The target is a response regulator from Phenylobacterium.

Target sequence: MARILLVEDEADIRELIEDAFAERGLELRSAASDRAAYEILEAEAGGYELLITDINLGEGTTGFDVARRARQLNGSLRVIYITGHAAHMGRFGVDGGEMFPKPFRPAELAERAVQVLDIGARDLPPQDAPPN

Starting minibinder sequence: MEFSREERELLRKIGRKFGNSERVREYLGGLTKEELDEIVRKRGKRLSENFEKGDEESIEELRKDYDLSDEETEILRKVIKKYNEMKKA

This is the structural model for those sequences.
Amino acid sequence: MARILLVEDEADIRELIEDAFAERGLELRSAASDRAAYEILEAEAGGYELLITDINLGEGTTGFDVARRARQLNGSLRVIYITGHAAHMGRFGVDGGEMFPKPFRPAELAERAVQVLDIGARDLPPQDAPPN
Amino acid sequence: MEFSREERELLRKIGRKFGNSERVREYLGGLTKEELDEIVRKRGKRLSENFEKGDEESIEELRKDYDLSDEETEILRKVIKKYNEMKKA
Repeated sequence: MARILLVEDEADIRELIEDAFAERGLELRSAASDRAAYEILEAEAGGYELLITDINLGEGTTGFDVARRARQLNGSLRVIYITGHAAHMGRFGVDGGEMFPKPFRPAELAERAVQVLDIGARDLPPQDAPPN
Repeated sequence: MEFSREERELLRKIGRKFGNSERVREYLGGLTKEELDEIVRKRGKRLSENFEKGDEESIEELRKDYDLSDEETEILRKVIKKYNEMKKA
């Protein structure tokens, strides 16, 4: 049912993001930890089109580790990383995941998710294909 | 019933951290005033609810919300016990 999995350990921020997605009619499944995210992915990874994860999940493994497992279970999954570090040289990591820097407005993240889902149709080319 | 010096210091720390925890601080430049006010309101509601329940799960939620040390958590247990005793009187 939900097409998007959010992994965010800070409850107040997670709830603000959930509210912003609901305002746009996006169904979102949320996990408060890496462990909760792994449980959801082991059961349902094939049902998601987009993983949004904070890189820093407090305790345990990172959002990079969650995304790595998610892609092992669903090779077509798109990924947005929420990051507090200086932006990478490109907008995308070596794994193709998009970097979304803090601070951000929750509504901006929801808008980006809409764009990803509209462009994520199976037969469409990537919007940001590298120049030839 | 009166709180000790340690207990009052803990309560003041909690008050100072309502919107200033490290995790919330990472987002401040992106949040509206209304969103920040909502965080503060929700933390206040959780504080009140967790004080009333006073069980170990509630204490752990407060420990995380306010980044409390083990020592501060022990003081928190004393504060919660006094709070609940005053309510029953």

All structures here are computed, and every effect on binding is a prediction rather than a measurement.

## Variant 1: Y27L

Binder Y27, in helix 2, hydrogen-bonds to target E8 and rests against I13, K102 and F104. The predicted binding outlook for Y27L is negative, and the starting design remains the parent, the best design so far and the base for the next edit. The variant cannot be placed reliably on the target. Leucine has neither the ring nor the hydroxyl, which suggests that a small hydrophobic side chain is not enough here.

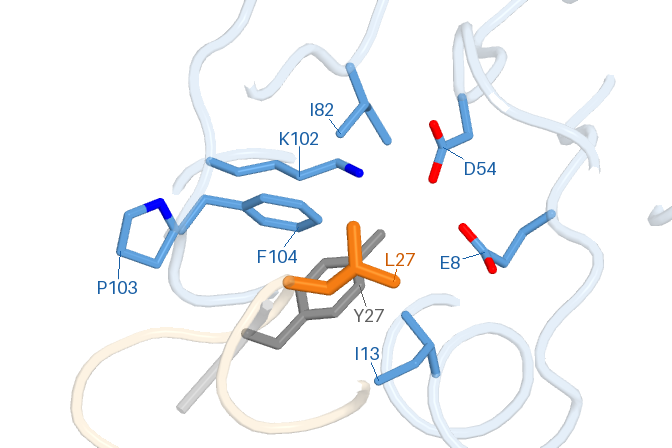
Y27L near target E8, I13, K102 and F104, with the old side chain gray, the new one orange and target residues blue. Here and below, any dashes link polar atoms that lie close in one sampled model; a bond that most other predictions lack is treated as absent in the text.

## Variant 2: K42N

Binder K42, in helix 3, forms a salt bridge with target E15. Following K42N, predicted affinity increases relative to the parent, and the edit is carried forward. N42 keeps the same partner through a hydrogen bond. A short amide may meet this carboxylate with less loss of flexibility than a long lysine does.

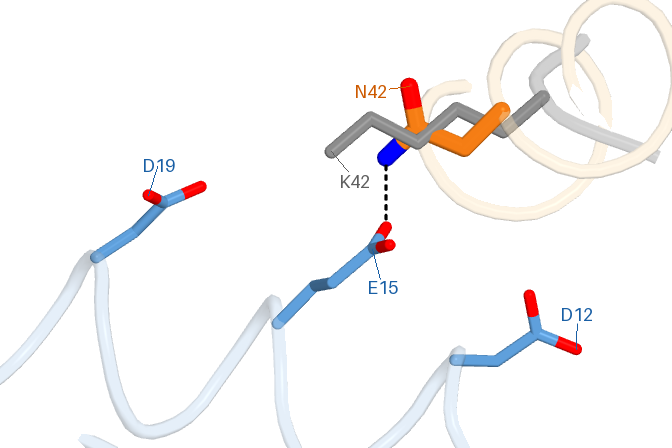
K42N beside target D12, E15 and D19.

## Variant 3: Y27M/G29F

Binder Y27 contacts target E8, I13, K102 and F104, while G29, in the following loop, only grazes target P103. Per the model, Y27M/G29F probably lowers affinity sharply, and the parent stands. No dependable bound arrangement emerges. Methionine lacks the polar tip of tyrosine, and phenylalanine may crowd or stiffen the loop, but the two effects cannot be separated.

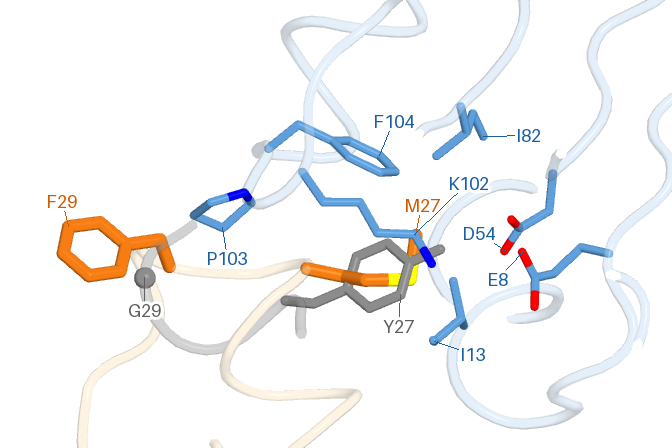
Y27M/G29F with target E8, I13 and K102 to F104.

## Variant 4: E26V/R46K

Binder E26, in helix 2, lies against target K102 and pairs with its charge, and binder R46, in helix 3, bridges target D12 and E15. With E26V/R46K, predicted affinity falls steeply, so neither edit is kept. The modelled complex is too uncertain to show contacts. Valine cannot form a salt bridge, and lysine may span two carboxylates less well than arginine's broad guanidinium group. Either could account for the loss.

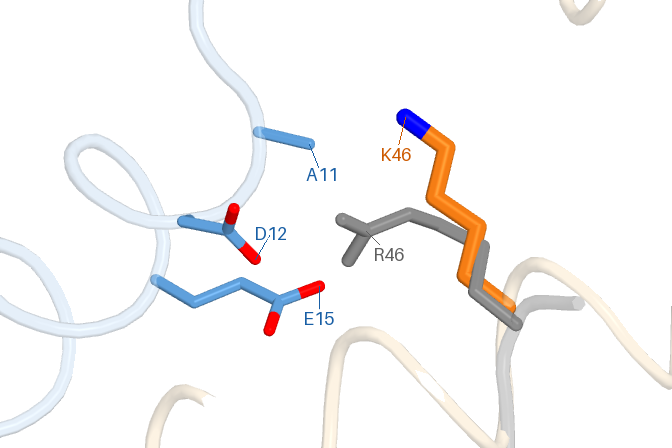
R46K near target A11, D12 and E15, with the variant laid onto the parent's pose.

## Variant 5: F18P/G30P

Binder F18, in helix 1, has no lasting contact with the target, and loop residue G30 brushes target P103, F104 and R105. The affinity prediction for F18P/G30P shows no real departure from the parent, which is retained.

P18 also stays off the target, while P30 makes a backbone hydrogen bond to target R105. Binder Y27 gains a backbone bond with target F104, and binder L28 meets target I13. Against this, binder E26 loses its salt bridge and L31 leaves target L16 and P106. The gains and losses plausibly cancel.

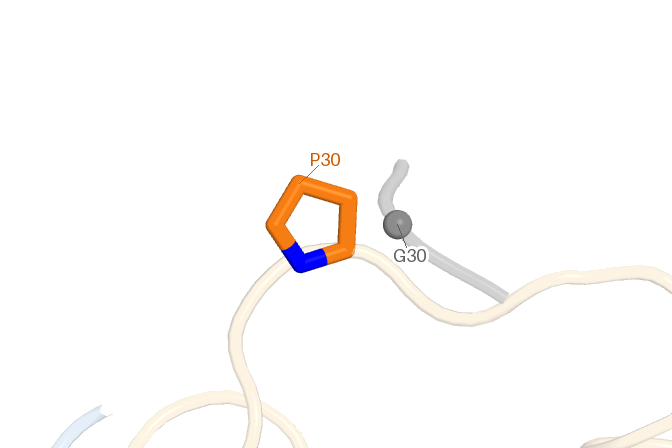
G30P, with the parent laid onto the variant's pose and no target residue near enough to draw.

## Variant 6: R23H

Binder R23, in helix 2, forms a salt bridge with target D9 and leans on E10. The computed binding outlook for R23H is negative, and the parent keeps its arginine. The variant finds no well-defined position on the target. Histidine is shorter and mostly uncharged, so it probably cannot replace the salt bridge that this parent uses.

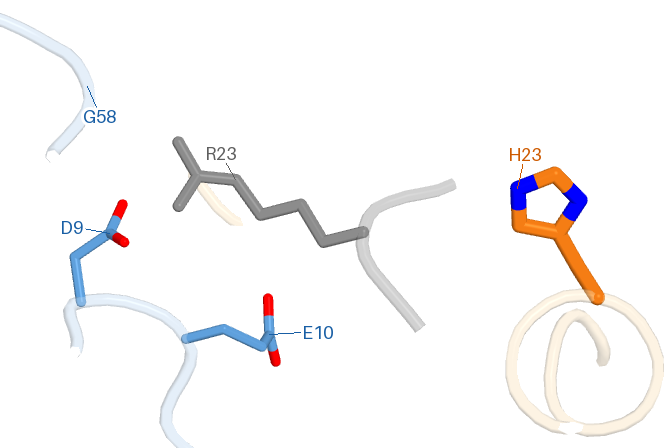
R23H near target D9, E10 and G58, with the variant superimposed on the parent's pose.

## Variant 7: Y27Q

The ring of binder Y27 sits among target I13, K102 and F104, with a hydrogen bond to E8. Following Y27Q, modelled affinity increases greatly, and this variant becomes the parent.

Q27 still touches target I13, hydrogen-bonds to K102 and pairs backbone to backbone with F104. Its neighbour L28 now settles against target F104 and P106 and makes a backbone hydrogen bond to R105. Binder R23 and E26 lose their salt bridges. A slimmer side chain that is still polar seems to let helix 2 fit the target loop from K102 to R105 more closely, which may outweigh the lost ion pairs.

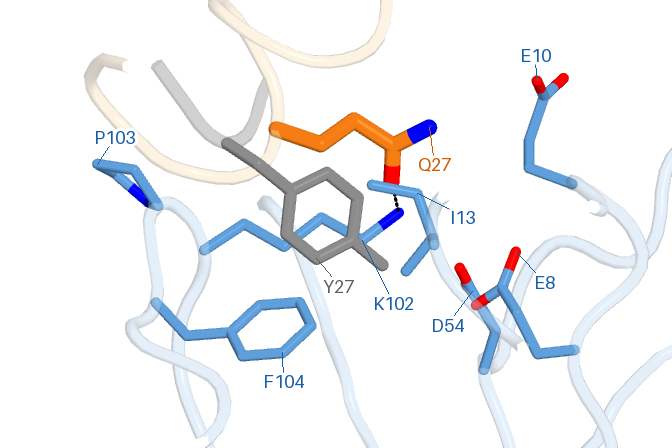
Y27Q among target E8, I13, K102 and F104.

## Variant 8: R23H/E38K

Binder R23 now only skims target E10. Binder E38, in helix 3, touches target L16 and D19, bringing two negative charges together. Per the model, R23H/E38K probably boosts affinity, and both edits pass into the parent.

H23 lies against target E10 and hydrogen-bonds to it. K38 keeps the contact with target L16 and forms salt bridges with D19 and E23. Turning repulsion into attraction is a likely benefit, and histidine may be acceptable now that arginine has no salt bridge to lose. Neither edit is tested alone in this parent, so the gain belongs to the pair.

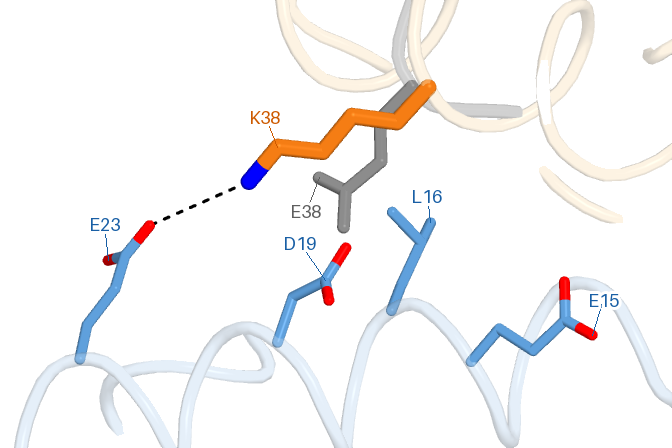
E38K facing target L16, D19 and E23.

## Variant 9: H23R/Q27Y

Binder H23 hydrogen-bonds to target E10, and binder Q27 engages target I13, K102 and F104. With H23R/Q27Y, which restores both starting residues, predicted affinity falls, and the parent is unchanged.

R23 forms a salt bridge with target E10. Y27 hydrogen-bonds to target E8 and D54 and packs broadly, but lacks glutamine's bonds to K102 and the F104 backbone. Together with variant 7, this suggests that those loop bonds are worth more than the ring's contacts, though position 23 may contribute.

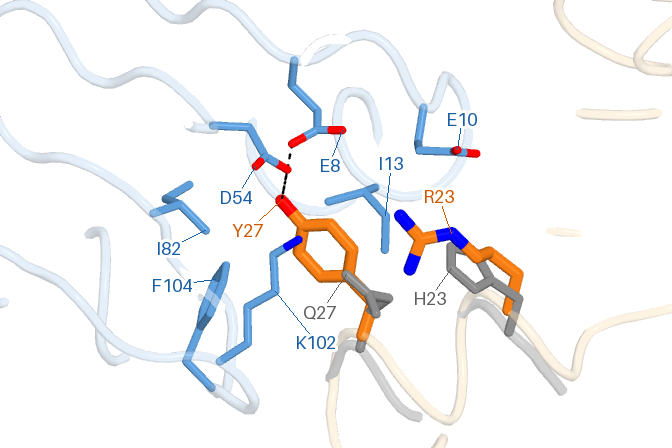
H23R/Q27Y with target E8, E10, D54, K102 and F104.

## Variant 10: T32W

Binder T32, in the loop before helix 3, makes only glancing contact with target R105. The affinity prediction for T32W is a large decline from the parent, and the edit is dropped. No trustworthy complex is obtained, so contacts cannot explain the result. The bulky indole may simply not fit where the two proteins' loops meet.

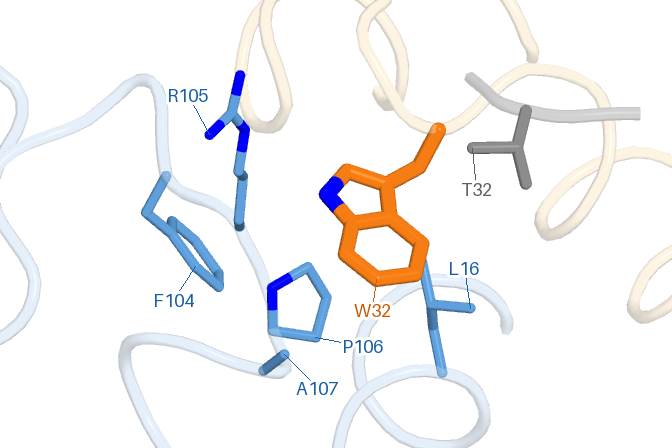
T32W near target L16 and F104 to A107.

## Variant 11: E35Y/K38R

Binder E35 and K38, in helix 3, both touch target L16. The first pairs with target R105, the second with target D19 and E23. The predicted binding outlook for E35Y/K38R is strongly negative, and the parent stands.

R38 keeps lysine's partners, whereas Y35 retains only target L16. Binder L28 also loses its backbone bond to target R105, and binder K64 its bond to the backbone of target A32. The weakened hold on R105 is a plausible cause, although the edits are not isolated.

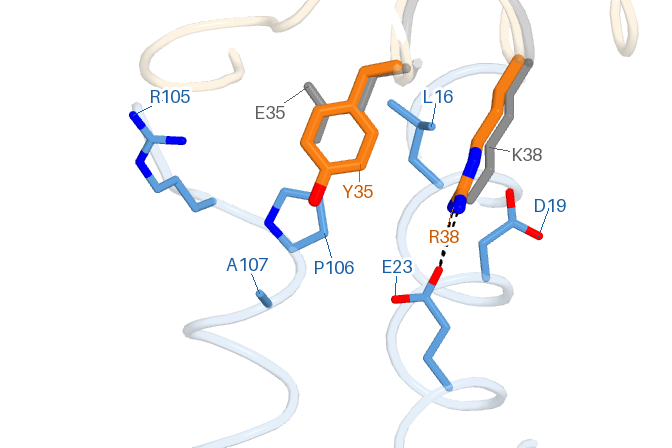
E35Y/K38R with target L16, D19, E23 and R105.

## Variant 12: L28K/R63H

Binder L28 rests on target F104 and P106 and makes a backbone bond to R105. Binder R63, in helix 4, pairs with target E59. Following L28K/R63H, computed affinity decreases greatly, and both edits are set aside.

Neither new residue holds a consistent contact, and binder Q27 shifts, losing its bond to target K102 and its backbone pairing with F104. A charge probably suits the nonpolar patch poorly, but the missing helix 4 salt bridge could matter too.

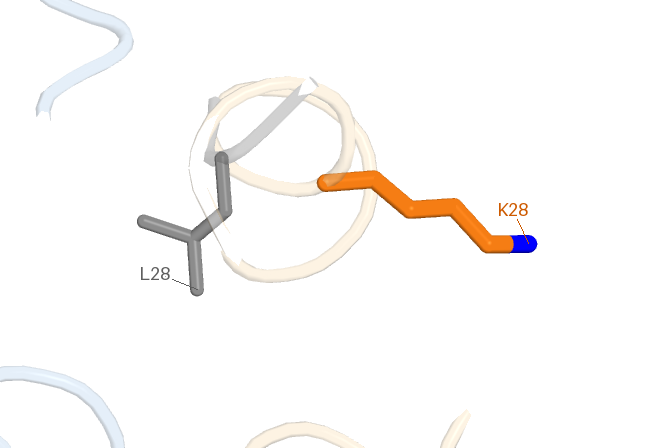
L28K, with the parent laid onto the variant's pose and no target residue within drawing range.

## Variant 13: G29Y

Binder G29 lightly touches target P103 and R105. Per the model, G29Y probably lowers affinity by a wide margin, so glycine stays.

Y29 makes extensive contact, covering target P103 to R105 and hydrogen-bonding to E108 and the F104 backbone. Elsewhere, binder L28 loses its bond to target R105, and binder H23 switches from target E10 to D12. The ring may gain its contacts by displacing helix 2 or straining a turn that suits glycine. More contacts at one residue need not make a better interface.

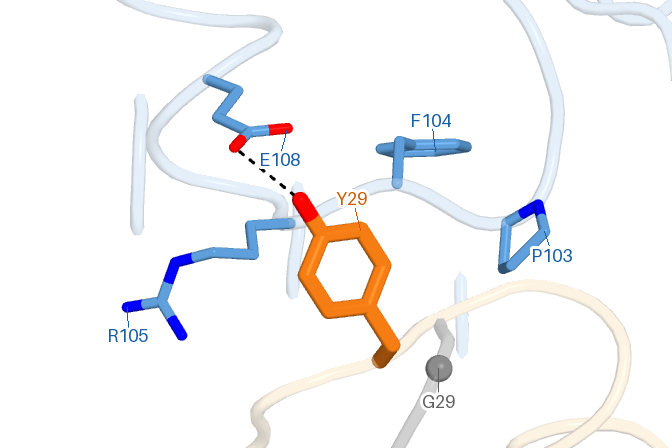
G29Y against target P103, F104, R105 and E108.

## Variant 14: L28A/R46M

Binder L28 covers target F104 and P106, while binder R46 touches target A11 and bridges D12 and E15. With L28A/R46M, expected affinity falls sharply, and the parent is kept. The binding geometry is left unresolved. Alanine removes most of a hydrophobic side chain and methionine removes a charge, so two separate anchors may be weakened at once.

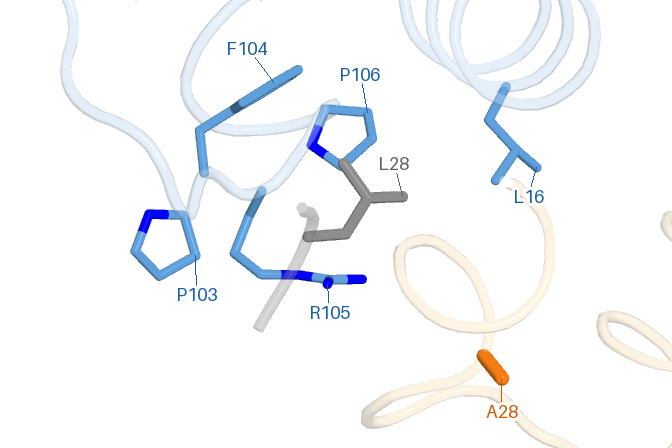
L28A near target L16 and P103 to P106, with the variant laid onto the parent's pose.

## Variant 15: R46E

Binder R46 offers its positive charge to target D12 and E15. The affinity prediction for R46E is a steep decline from the parent, which keeps arginine. E46 makes no persistent contact, and the links from binder H23 to target E10 and from binder R63 to target E59 also vanish. Repulsion from the acidic target helix probably disturbs the interface well beyond the edited site.

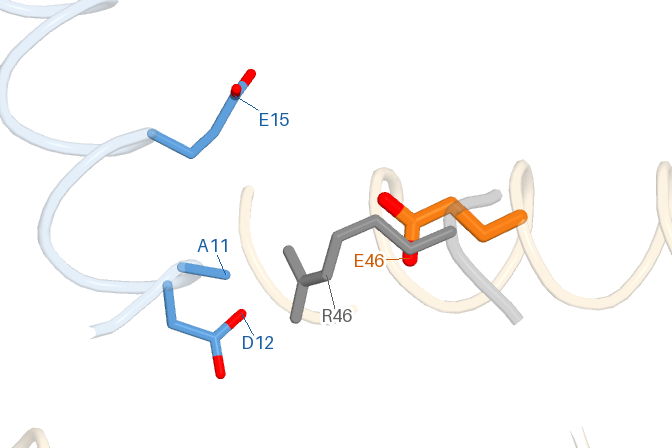
R46E beside target A11, D12 and E15.

## Variant 16: E35N

Binder E35 lies along target L16 and forms a salt bridge with R105. The modelled binding outlook for E35N is strongly negative, and the edit is not kept. The variant has no convincing placement on the target. Asparagine is both shorter and neutral, so the loss could reflect reach, charge or both.

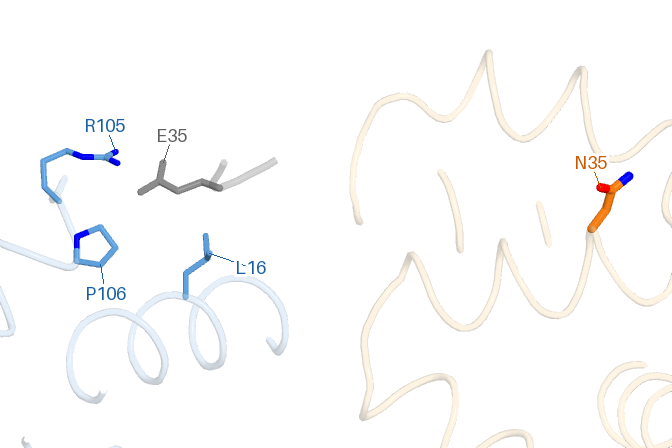
E35N near target L16, R105 and P106, with the variant superimposed on the parent's pose.

## Variant 17: E35D

This edit keeps the charge of binder E35 but removes one methylene from the side chain that spans target L16 and R105. Following E35D, predicted affinity decreases, and the parent stands.

D35 holds neither partner. Binder L28 and G30 lose their backbone bonds to target R105, although L28 gains contact with target I13 and L16. Charge alone therefore seems insufficient. The milder loss than with asparagine suggests that both charge and length count.

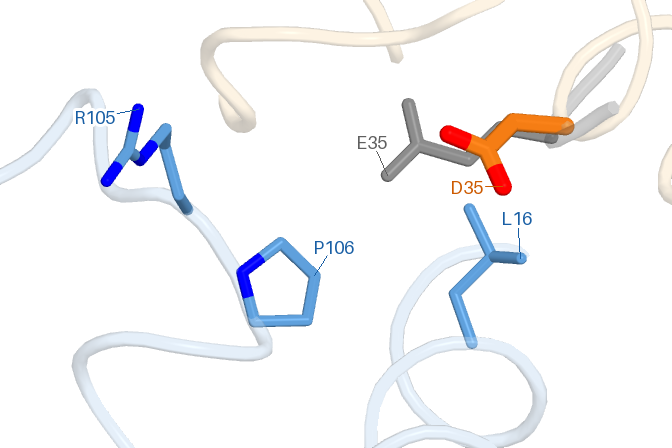
E35D with target L16, R105 and P106.

## The best design

The best design is variant 8, which carries R23H/Y27Q/E38K/K42N. It is predicted to bind far better than the start, and its interface is modelled with confidence.

Final sequence: MEFSREERELLRKIGRKFGNSEHVREQLGGLTKEELDKIVRNRGKRLSENFEKGDEESIEELRKDYDLSDEETEILRKVIKKYNEMKKA

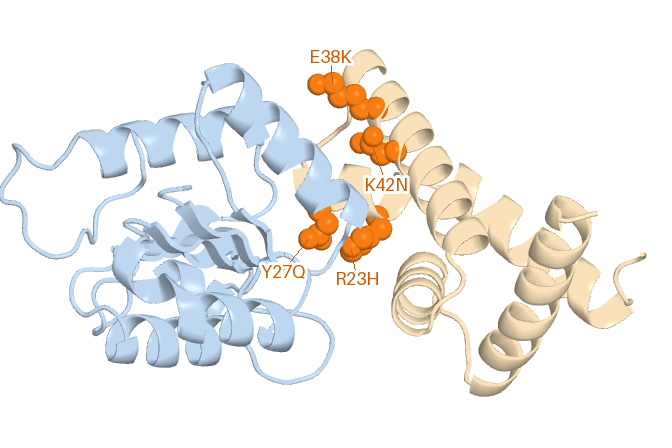
The final complex, with the target pale blue, the binder pale orange and the side chains that differ from the start as orange spheres.

## What the target wants

Along target K102 to P106, the predictions favor a close fit with backbone hydrogen bonds. Binder position 27 does best with slim, polar glutamine, ahead of tyrosine and then leucine. Leucine at 28 covers target F104 and P106, though it is replaced only alongside other edits. Position 35 favors glutamate, with the length to touch target L16 and the charge to pair with R105.

Against the target's acidic surface, the predictions favor positive or hydrogen-bonding binder side chains: arginine at 46 for target D12 and E15, and asparagine rather than lysine at 42 for E15. Binder K38, facing target D19 and E23, and H23, facing target E10, are favored as a pair in a design carrying Q27. Binder I39, R43 and R63 add modelled contacts whose individual worth is untested.

The predictions argue against bulky aromatics at binder loop positions 29 and 32, an acid at 46, and a shortened or neutral side chain at 35. They also favor preserving the binder's backbone bonds to target F104 and R105 over adding side-chain contacts at their expense.